# Reshaping a nanobody against a ribonuclease P protein

The target is the protein component of ribonuclease P from unclassified Gammaproteobacteria. Its site spans a set of beta strands and neighbouring helices and loops.

Target sequence: MGKELTLSKNLRRKKLTKEMFGWSVFSVTSEVSVFFNTNNDNKNSILVSIPKKAVKEAHKRNLLRRKTKEVFRLNAKREKTIDYLVRFNKFAEGFEGSLEDFFKNV

Starting binder, a 121-residue nanobody: QVQLVESGGGLVQAGGSLRLSCAASGYTDSINSMGWFRQAPGKEREGVAAMDLYPGYTLYADSVKGRFTISRDKGKNTVYLQMDSLKPEDTATYYCAATEATPDFDAIIHWGQGTQVTVSS

Backbone model:
């Protein structure tokens, strides 16, 4: 079954809110950081945050989103119940290996 | 106003060990995680190991798992990288990094000046 983990409805409502201040964060590269926290939704979820000030061109933002979601889909462990927010501070190449390492080990 | 000071680098033979230290000072209340990156000449800076200071998650690059261990002093903003079974390919400048989250989910990375690790054959 080609399951793709989707953003939880609750994470979408909570993005950029005060409730997320207590989340853990790792900078997996100098360009890419991952905020994460255990959730009560019995599934993993992901949100990719790429501000226009960080990456101006929409096609580059879409590329980063697709690459990031694919790494998440292939590597996030199904038994985990974690909300992930992956934040880019600028356009990045070569981040997939570091992000893969993150998902496999958190 | 966060300052990071690394120490413990040096020259060591392959198979040897080194222990790096990183002390954070200044306004450190908002630091969420600390860790180590490395950069060899002509290569991009890569993450090596990191520790979330609360609740204590650790993260390692696959290339160093089982050989490197990140740890911290309890109640202090000092982290260590114990490097065992060193290989020539571990030769690099090692940078301490501290990650601070902002309320709008930006991450600010504070960098140390780096310490050289050289592993000879």
């Amino acid at each position: 079954m080609g399951k793709e983990l989707t953003l939880s409805k609750n994470l979408r409502r909570k993005k950029l809110t005060k409730e997320m201040f207590g989340w853990s964060v790792f900078s997996v590269t100098s360009e890419v950081s991952v905020f994460f926290n255990t959730n009560n939704d019995n599934k993993n979820s992901i949100l990719v945050s790429i501000p226009k000030k960080a990456v101006k061109e929409a096609h580059k933002r879409n590329l980063l989103r697709r690459k990031t979601k694919e790494v998440f889909r292939l590597n996030a462990k199904r038994e985990k119940t974690i909300d992930y927010l992956v934040r880019f501070n600028k356009f990045a190449e070569g981040f997939e290996g570091s992000l893969e390492d993150f998902f496999k080990n958190v | 106003q966060v300052q990071l000071v690394e120490s413990g680098g040096g020259l060591v033979q392959a198979g040897g060990s080194l222990r790096l230290s990183c002390a954070a000072s200044g306004y450190t209340d908002s630091i969420n995680s600390m860790g180590w990156f490395r950069q060899a000449p002509g290569k991009e800076r890569e993450g090596v190991a990191a520790m979330d200071l609360y609740p204590g998650y650790t993260l390692y690059a696959d290339s160093v798992k089982g050989r490197f261990t990140i740890s911290r002093d309890k109640g202090k903003n000092t982290v260590y990288l114990q490097m065992d079974s060193l290989k020539p390919e571990d030769t690099a400048t090692y940078y301490c990094a501290a990650t601070e989250a902002t309320p709008d989910f930006d991450a600010i990375i504070h960098w140390g000046q780096g310490t050289q690790v050289t592993v000879s054959s």

Every structure and outcome here is computed rather than measured. Residues are numbered sequentially along each chain, not by an antibody scheme. Each trial makes swaps in the running best, which is initially the starting binder.

## 1. Position 105

The binder's Phe105, in CDR3, rests against the target's Phe35 and Leu85. Would leucine in place of Phe105 tighten or loosen the grip?

Loosen it greatly, the prediction says. No reliable binding pose emerges, so there are no new contacts to explain why.

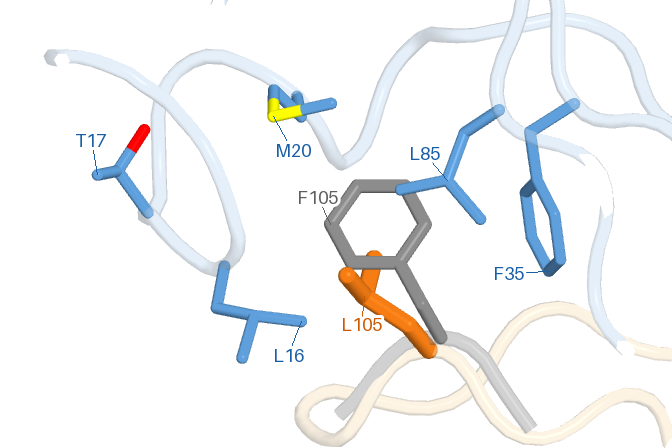
Leucine (orange) in place of Phe105 (gray), overlaid on the earlier pose near target Met20, Phe35 and Leu85 (blue). In every panel, a dashed line is a polar contact in that particular model; only those that persist from model to model count as bonds in the text.

## 2. Position 105

Does isoleucine in place of Phe105, beside the same target residues, weaken or strengthen the grip?

It weakens the predicted grip sharply. Again the binder cannot be placed with confidence, leaving the cause open, and the starting design stays.

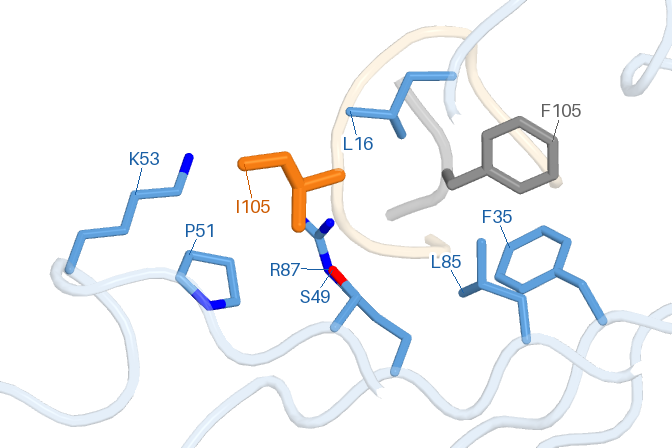
Isoleucine in place of Phe105, overlaid on the earlier pose near target Phe35, Leu85 and Arg87.

## 3. Position 54

Tyr54, in CDR2, only grazes the target's Ser24. Is arginine in place of Tyr54 bad news for binding?

No, it is very good news for predicted binding, and Arg54 joins the running best. It hydrogen-bonds to the backbone of target Trp23. Reaching that backbone with a long, flexible donor probably outweighs the packing lost by binder Asp52 on target Phe26 and binder Thr99 on target Ser27.

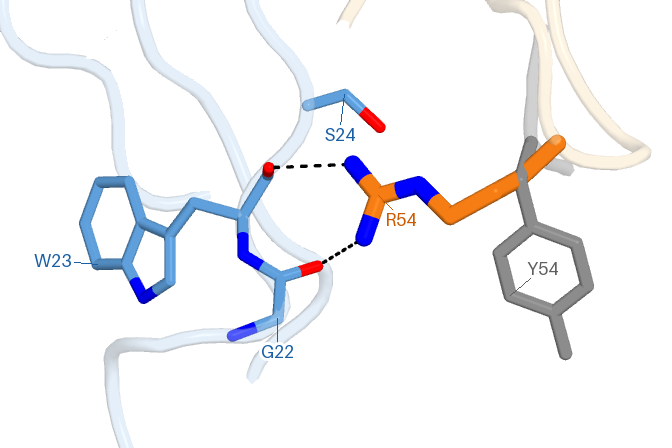
Arginine in place of Tyr54, with target Gly22, Trp23 and Ser24.

## 4. Position 57

Tyr57, in CDR2, lies against target Phe26, Phe36 and Val106. Would isoleucine in place of Tyr57 mature affinity?

No, it erodes predicted affinity. Isoleucine keeps both phenylalanines but misses Val106, perhaps for lack of reach, while binder Phe105 leaves target Trp23.

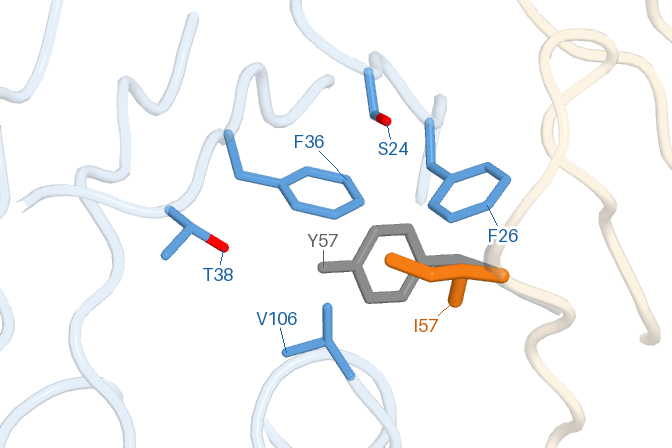
Isoleucine in place of Tyr57, with target Phe26, Phe36 and Val106.

## 5. Positions 33 and 104

In CDR1, Ser33 hydrogen-bonds to the target's Val25 backbone and touches its Phe26. In CDR3, Asp104 brushes target Arg87. Would methionine in place of Ser33, with tryptophan in place of Asp104, tighten or loosen the grip?

The pair loosens the modelled grip drastically, leaving no dependable pose. Losing serine's hydroxyl or adding bulk could be responsible, but neither swap can be singled out.

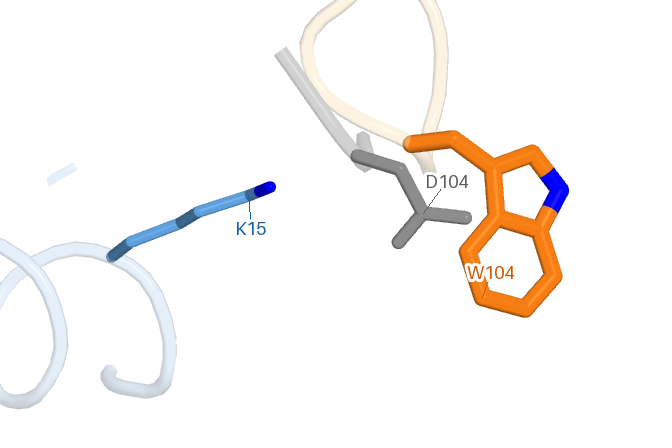
Tryptophan in place of Asp104, overlaid on the earlier pose near target Lys15.

## 6. Position 109

Ile109, in CDR3, sits against target Ser27 and Ser30. Does glutamine in place of Ile109 weaken or strengthen the grip?

It weakens the computed grip. Yet glutamine keeps both contacts and adds hydrogen bonds to target Ser27 and the Thr29 backbone. Those bonds may not repay the cost of taking an amide out of water.

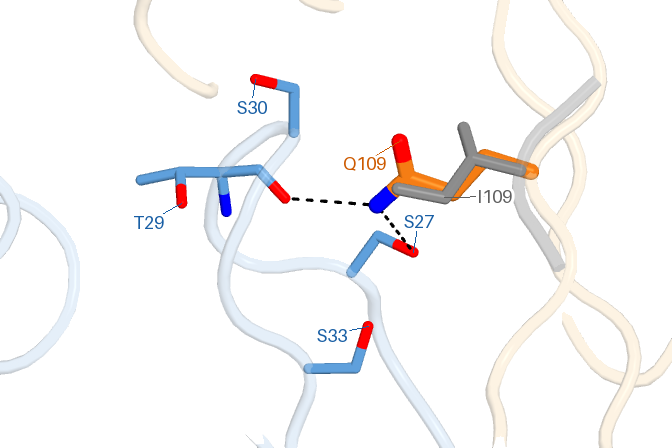
Glutamine in place of Ile109, with target Ser27, Thr29 and Ser30.

## 7. Position 105

In the running best, Phe105 now touches target Met20, Trp23, Phe35 and Leu85. Is leucine in place of Phe105 bad news here?

No, it is good news for predicted binding, and Leu105 is carried forward. It nestles among target Leu16, Met20, Phe21, Phe35 and Leu85, and its backbone hydrogen-bonds to target Arg87. Binder Pro103 gains target Phe21 and binder Asp62 bonds to target Asn105, though binder Ala107 leaves Phe35.

Leucine seems to fit this greasy patch only in context: the sole sequence difference from trial 1 is Arg54.

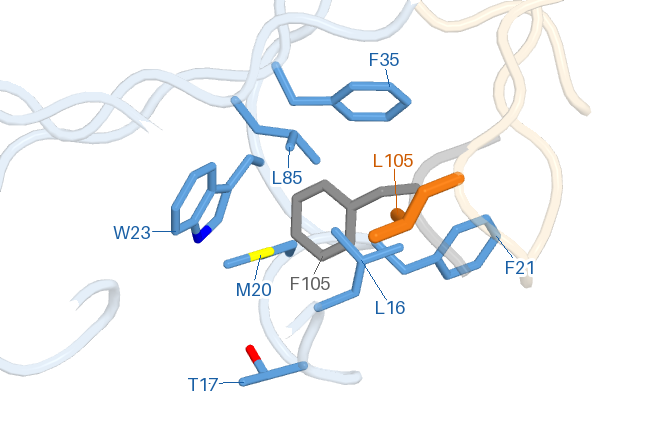
Leucine in place of Phe105, with target Leu16, Met20, Phe21, Phe35 and Leu85.

## 8. Positions 52 and 57

In CDR2, Asp52 hydrogen-bonds to target Ser24, while Tyr57 touches target Ser24, Phe26 and Phe36. Would serine in place of Asp52, with isoleucine in place of Tyr57, mature affinity?

No, predicted affinity falls steeply. Both new residues touch Phe26 and isoleucine keeps Phe36, but neither holds Ser24. The binder's framework also loses its contact with target Val28 and its hydrogen bonds to target Asn105. Trial 4 casts suspicion on isoleucine, but serine's share is unknown.

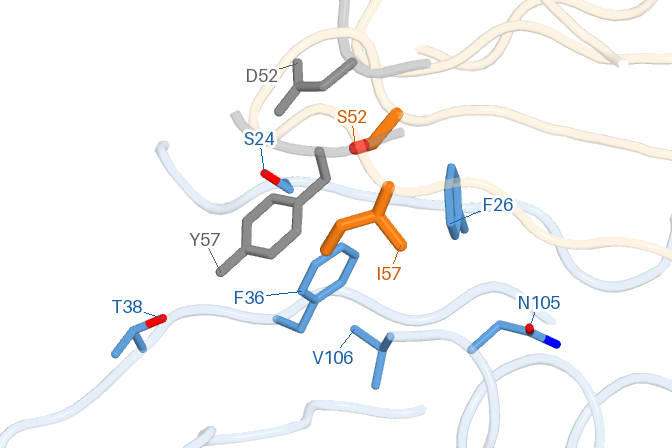
Serine in place of Asp52 and isoleucine in place of Tyr57, with target Ser24, Phe26 and Phe36.

## 9. Position 109

Ile109 still meets target Ser27 and Ser30. With Leu105 in the binder, would glutamine in place of Ile109 tighten or loosen the grip?

Loosen it, as predicted before. Glutamine hydrogen-bonds to target Ser27, Ser33 and the Thr29 backbone, and binder Ala107 regains target Phe35. Burying a polar group may again cost more than it returns.

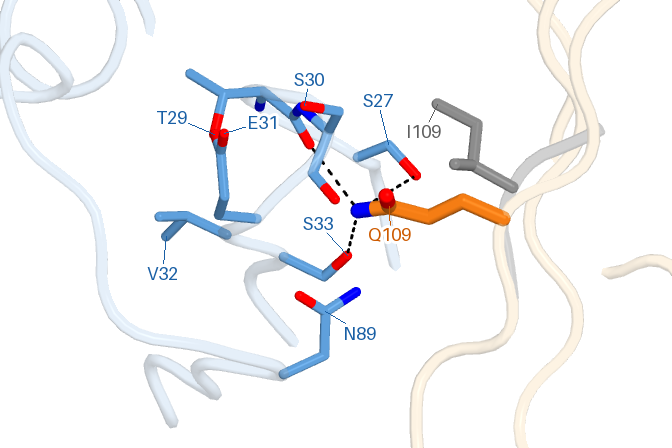
Glutamine in place of Ile109, with target Ser27, Thr29, Ser30 and Ser33.

## 10. Position 107

Ala107, in CDR3, lightly skims target Val25, Ser27, Ser33 and Asn89. Does valine in place of Ala107 weaken or strengthen the grip?

It weakens the expected grip severely, and no trustworthy pose appears. With several neighbours close by, there may be room for little more than a methyl group.

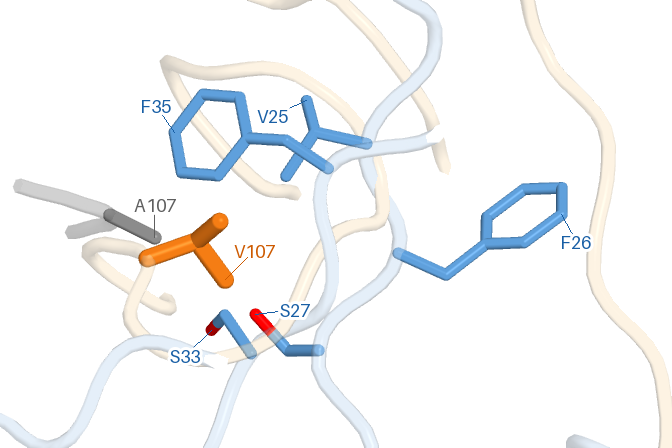
Valine in place of Ala107, overlaid on the earlier pose near target Val25, Ser27 and Ser33.

## 11. Position 107

Given those same light contacts, is tyrosine in place of Ala107 bad news for binding?

Yes, very bad news in the prediction. Tyrosine hydrogen-bonds to the target's Glu31 backbone and lies against its Ser33, Arg87 and Asn89. However, the binder shifts and its Pro103 loses target Phe21, suggesting that the ring fits only by displacing the interface.

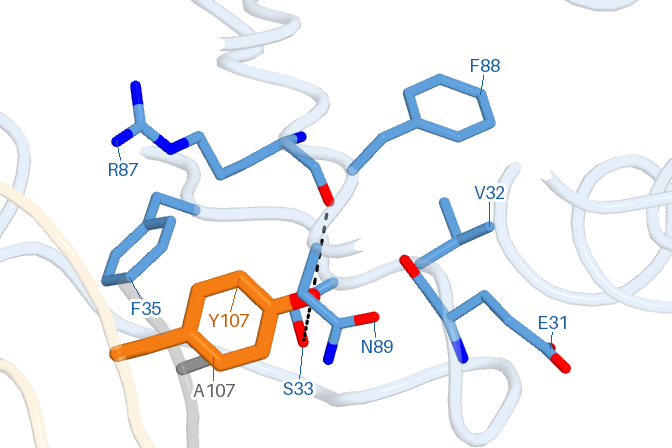
Tyrosine in place of Ala107, with target Glu31, Ser33, Arg87 and Asn89.

## 12. Position 32

Asn32, in CDR1, leans on target Val25. Would isoleucine in place of Asn32 count as affinity maturation?

No, computed affinity drops. Isoleucine touches target Ser24 as well as Val25, so lost packing is no explanation. This stretch of strand may prefer a partner that can form hydrogen bonds.

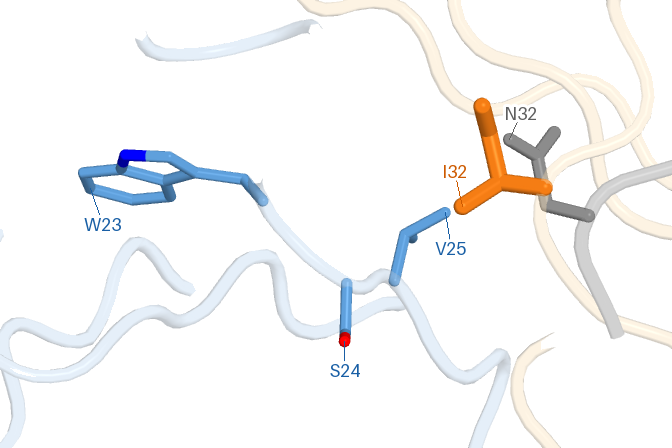
Isoleucine in place of Asn32, with target Trp23, Ser24 and Val25.

## 13. Positions 101 and 105

Ala101, in CDR3, touches target Phe21 and Phe35, while Leu105 occupies its hydrophobic patch. Would valine in place of Ala101, with phenylalanine in place of Leu105, tighten or loosen the grip?

They loosen the predicted grip greatly. Valine trades Phe21 for target Val25, and phenylalanine loses target Phe35, Leu85 and the backbone bond to Arg87. The larger residues may crowd each other, though their separate contributions are unresolved.

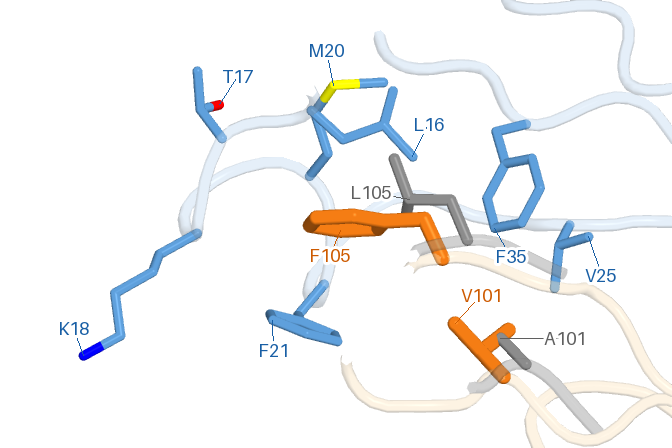
Valine in place of Ala101 and phenylalanine in place of Leu105, with target Met20, Phe21, Val25 and Phe35.

## 14. Position 59

Leu59, in CDR2, presses against target Phe26, Phe102 and Asn105. Does asparagine in place of Leu59 weaken or strengthen the grip?

It weakens the modelled grip drastically, and the pose becomes uncertain. Although similar in size, a polar amide is probably a poor companion for those aromatic rings.

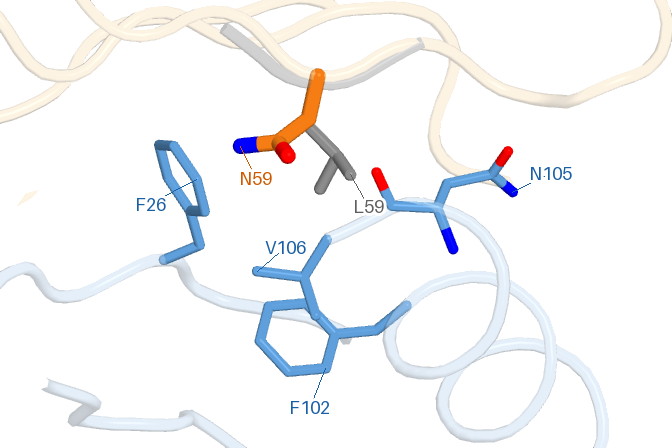
Asparagine in place of Leu59, overlaid on the earlier pose near target Phe26, Phe102 and Asn105.

## 15. Position 57

The binder's Tyr57 covers target Ser24, Phe26 and Phe36. Is tryptophan in place of Tyr57 bad news for binding?

Yes, predicted binding is far worse. Tryptophan keeps the phenylalanines and reaches target Ile82 and Val106, but gives up Ser24, while binder Trp111 leaves target Ser30. The wider ring may fit less comfortably than tyrosine.

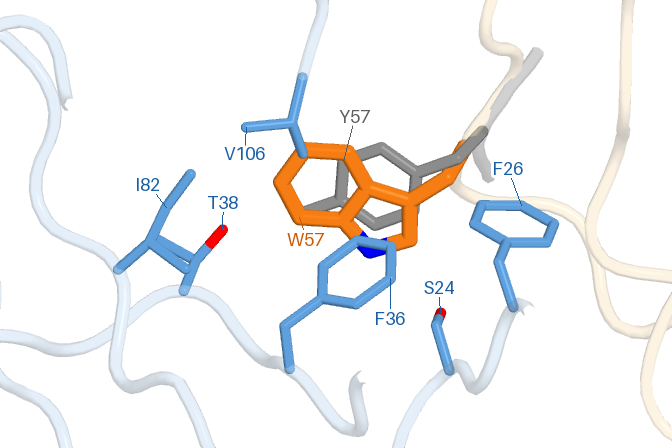
Tryptophan in place of Tyr57, with target Phe26, Phe36, Ile82 and Val106.

## 16. Position 101

The binder's Ala101 remains against target Phe21 and Phe35. Would methionine in place of Ala101 mature affinity?

No, it erodes expected affinity heavily. Methionine meets target Trp23, Val25 and Phe35, and binder Ala107 gains Phe35, but neither methionine nor binder Leu105 holds Phe21. Extra bulk plausibly disturbs the loop's fit around that ring.

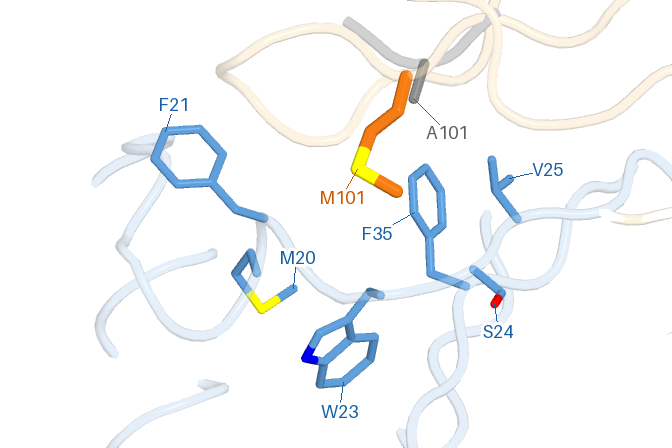
Methionine in place of Ala101, with target Phe21, Trp23, Val25 and Phe35.

## 17. Position 52

The binder's Asp52 hydrogen-bonds to target Ser24. Would glutamate in place of Asp52 tighten or loosen the grip?

Loosen it sharply, by prediction. Glutamate finds no lasting partner on the target, and the binder moves. Since the charge is unchanged, the added length is the likely problem.

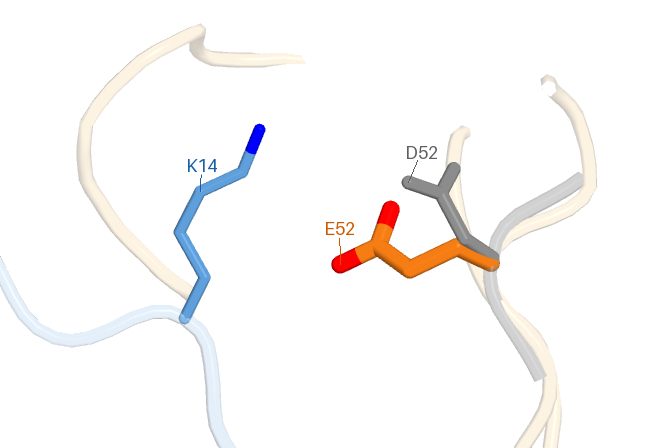
Glutamate in place of Asp52, with the old binder overlaid on the new pose and target Lys14 shown.

## 18. Position 99

Thr99, in CDR3, touches target Val25 and hydrogen-bonds to target Ser27. Does tryptophan in place of Thr99 weaken or strengthen the grip?

It weakens the computed grip severely, with no convincing pose. The swap removes a bonding hydroxyl and probably forces too much bulk against the strand.

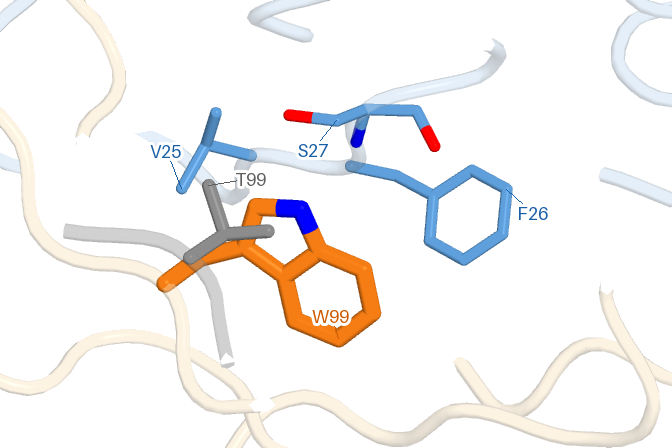
Tryptophan in place of Thr99, with target Val25, Phe26 and Ser27.

## 19. Positions 52 and 55

Asp52 bonds to target Ser24, while its CDR2 neighbour Pro55 has no consistent target contact. Is serine in place of Asp52, with asparagine in place of Pro55, bad news for binding?

No, predicted binding improves, and both swaps enter the running best. Serine keeps the Ser24 bond and adds packing against target Phe26, while asparagine just brushes Ser24. Binder Asn32 now touches Ser24 and hydrogen-bonds to the backbone of target Trp23 and Val25, although binder Trp111 loses target Ser30. A smaller side chain and a freer backbone may together let the loops settle closer, but neither swap earns the credit alone.

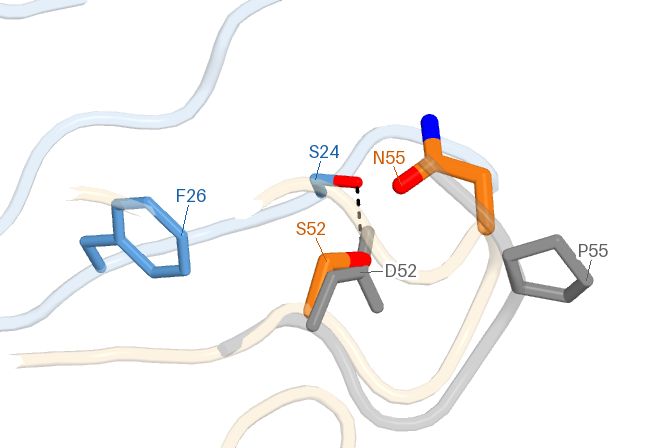
Serine in place of Asp52 and asparagine in place of Pro55, with target Ser24 and Phe26.

## What this target wants from a binder

The best design carries Ser52, Arg54, Asn55 and Leu105. It is predicted to bind far better than the start, with a confidently modelled interface.

Final sequence: QVQLVESGGGLVQAGGSLRLSCAASGYTDSINSMGWFRQAPGKEREGVAAMSLRNGYTLYADSVKGRFTISRDKGKNTVYLQMDSLKPEDTATYYCAATEATPDLDAIIHWGQGTQVTVSS

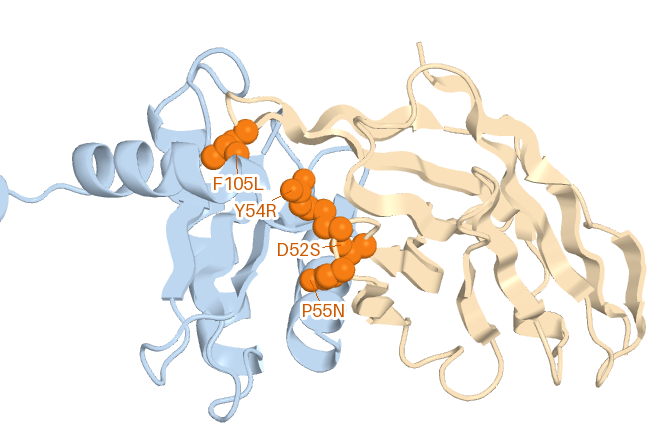
The final complex, with the target pale blue, the binder pale orange and the changed side chains as orange spheres.

Along the target's stretch from Gly22 to Ser27, the predictions favor compact hydrogen-bonding residues on the binder: Asn32, Ser33, Thr99 and Ser52, the last paired with Asn55. They also favor arginine at binder position 54, which ends up against target Gly22.

The target's hydrophobic patches call for well-sized partners. Binder Tyr57 and Leu59 cover the one around target Phe26. Binder Ala101, Pro103 and Leu105 cover the one around target Phe21 and Phe35, with leucine favored only once Arg54 is present. Nearby, the binder's acidic Asp106 forms salt bridges with target Lys53 and Arg87, though no trial tests it.

The predictions discourage enlarging binder positions 99, 101 and 107, lengthening the acid at 52, and replacing Tyr57 with isoleucine or tryptophan. They also discourage isoleucine at 32 and amides at 59 or 109. Throughout, they favor a snug fit that preserves the pose over simply adding contacts.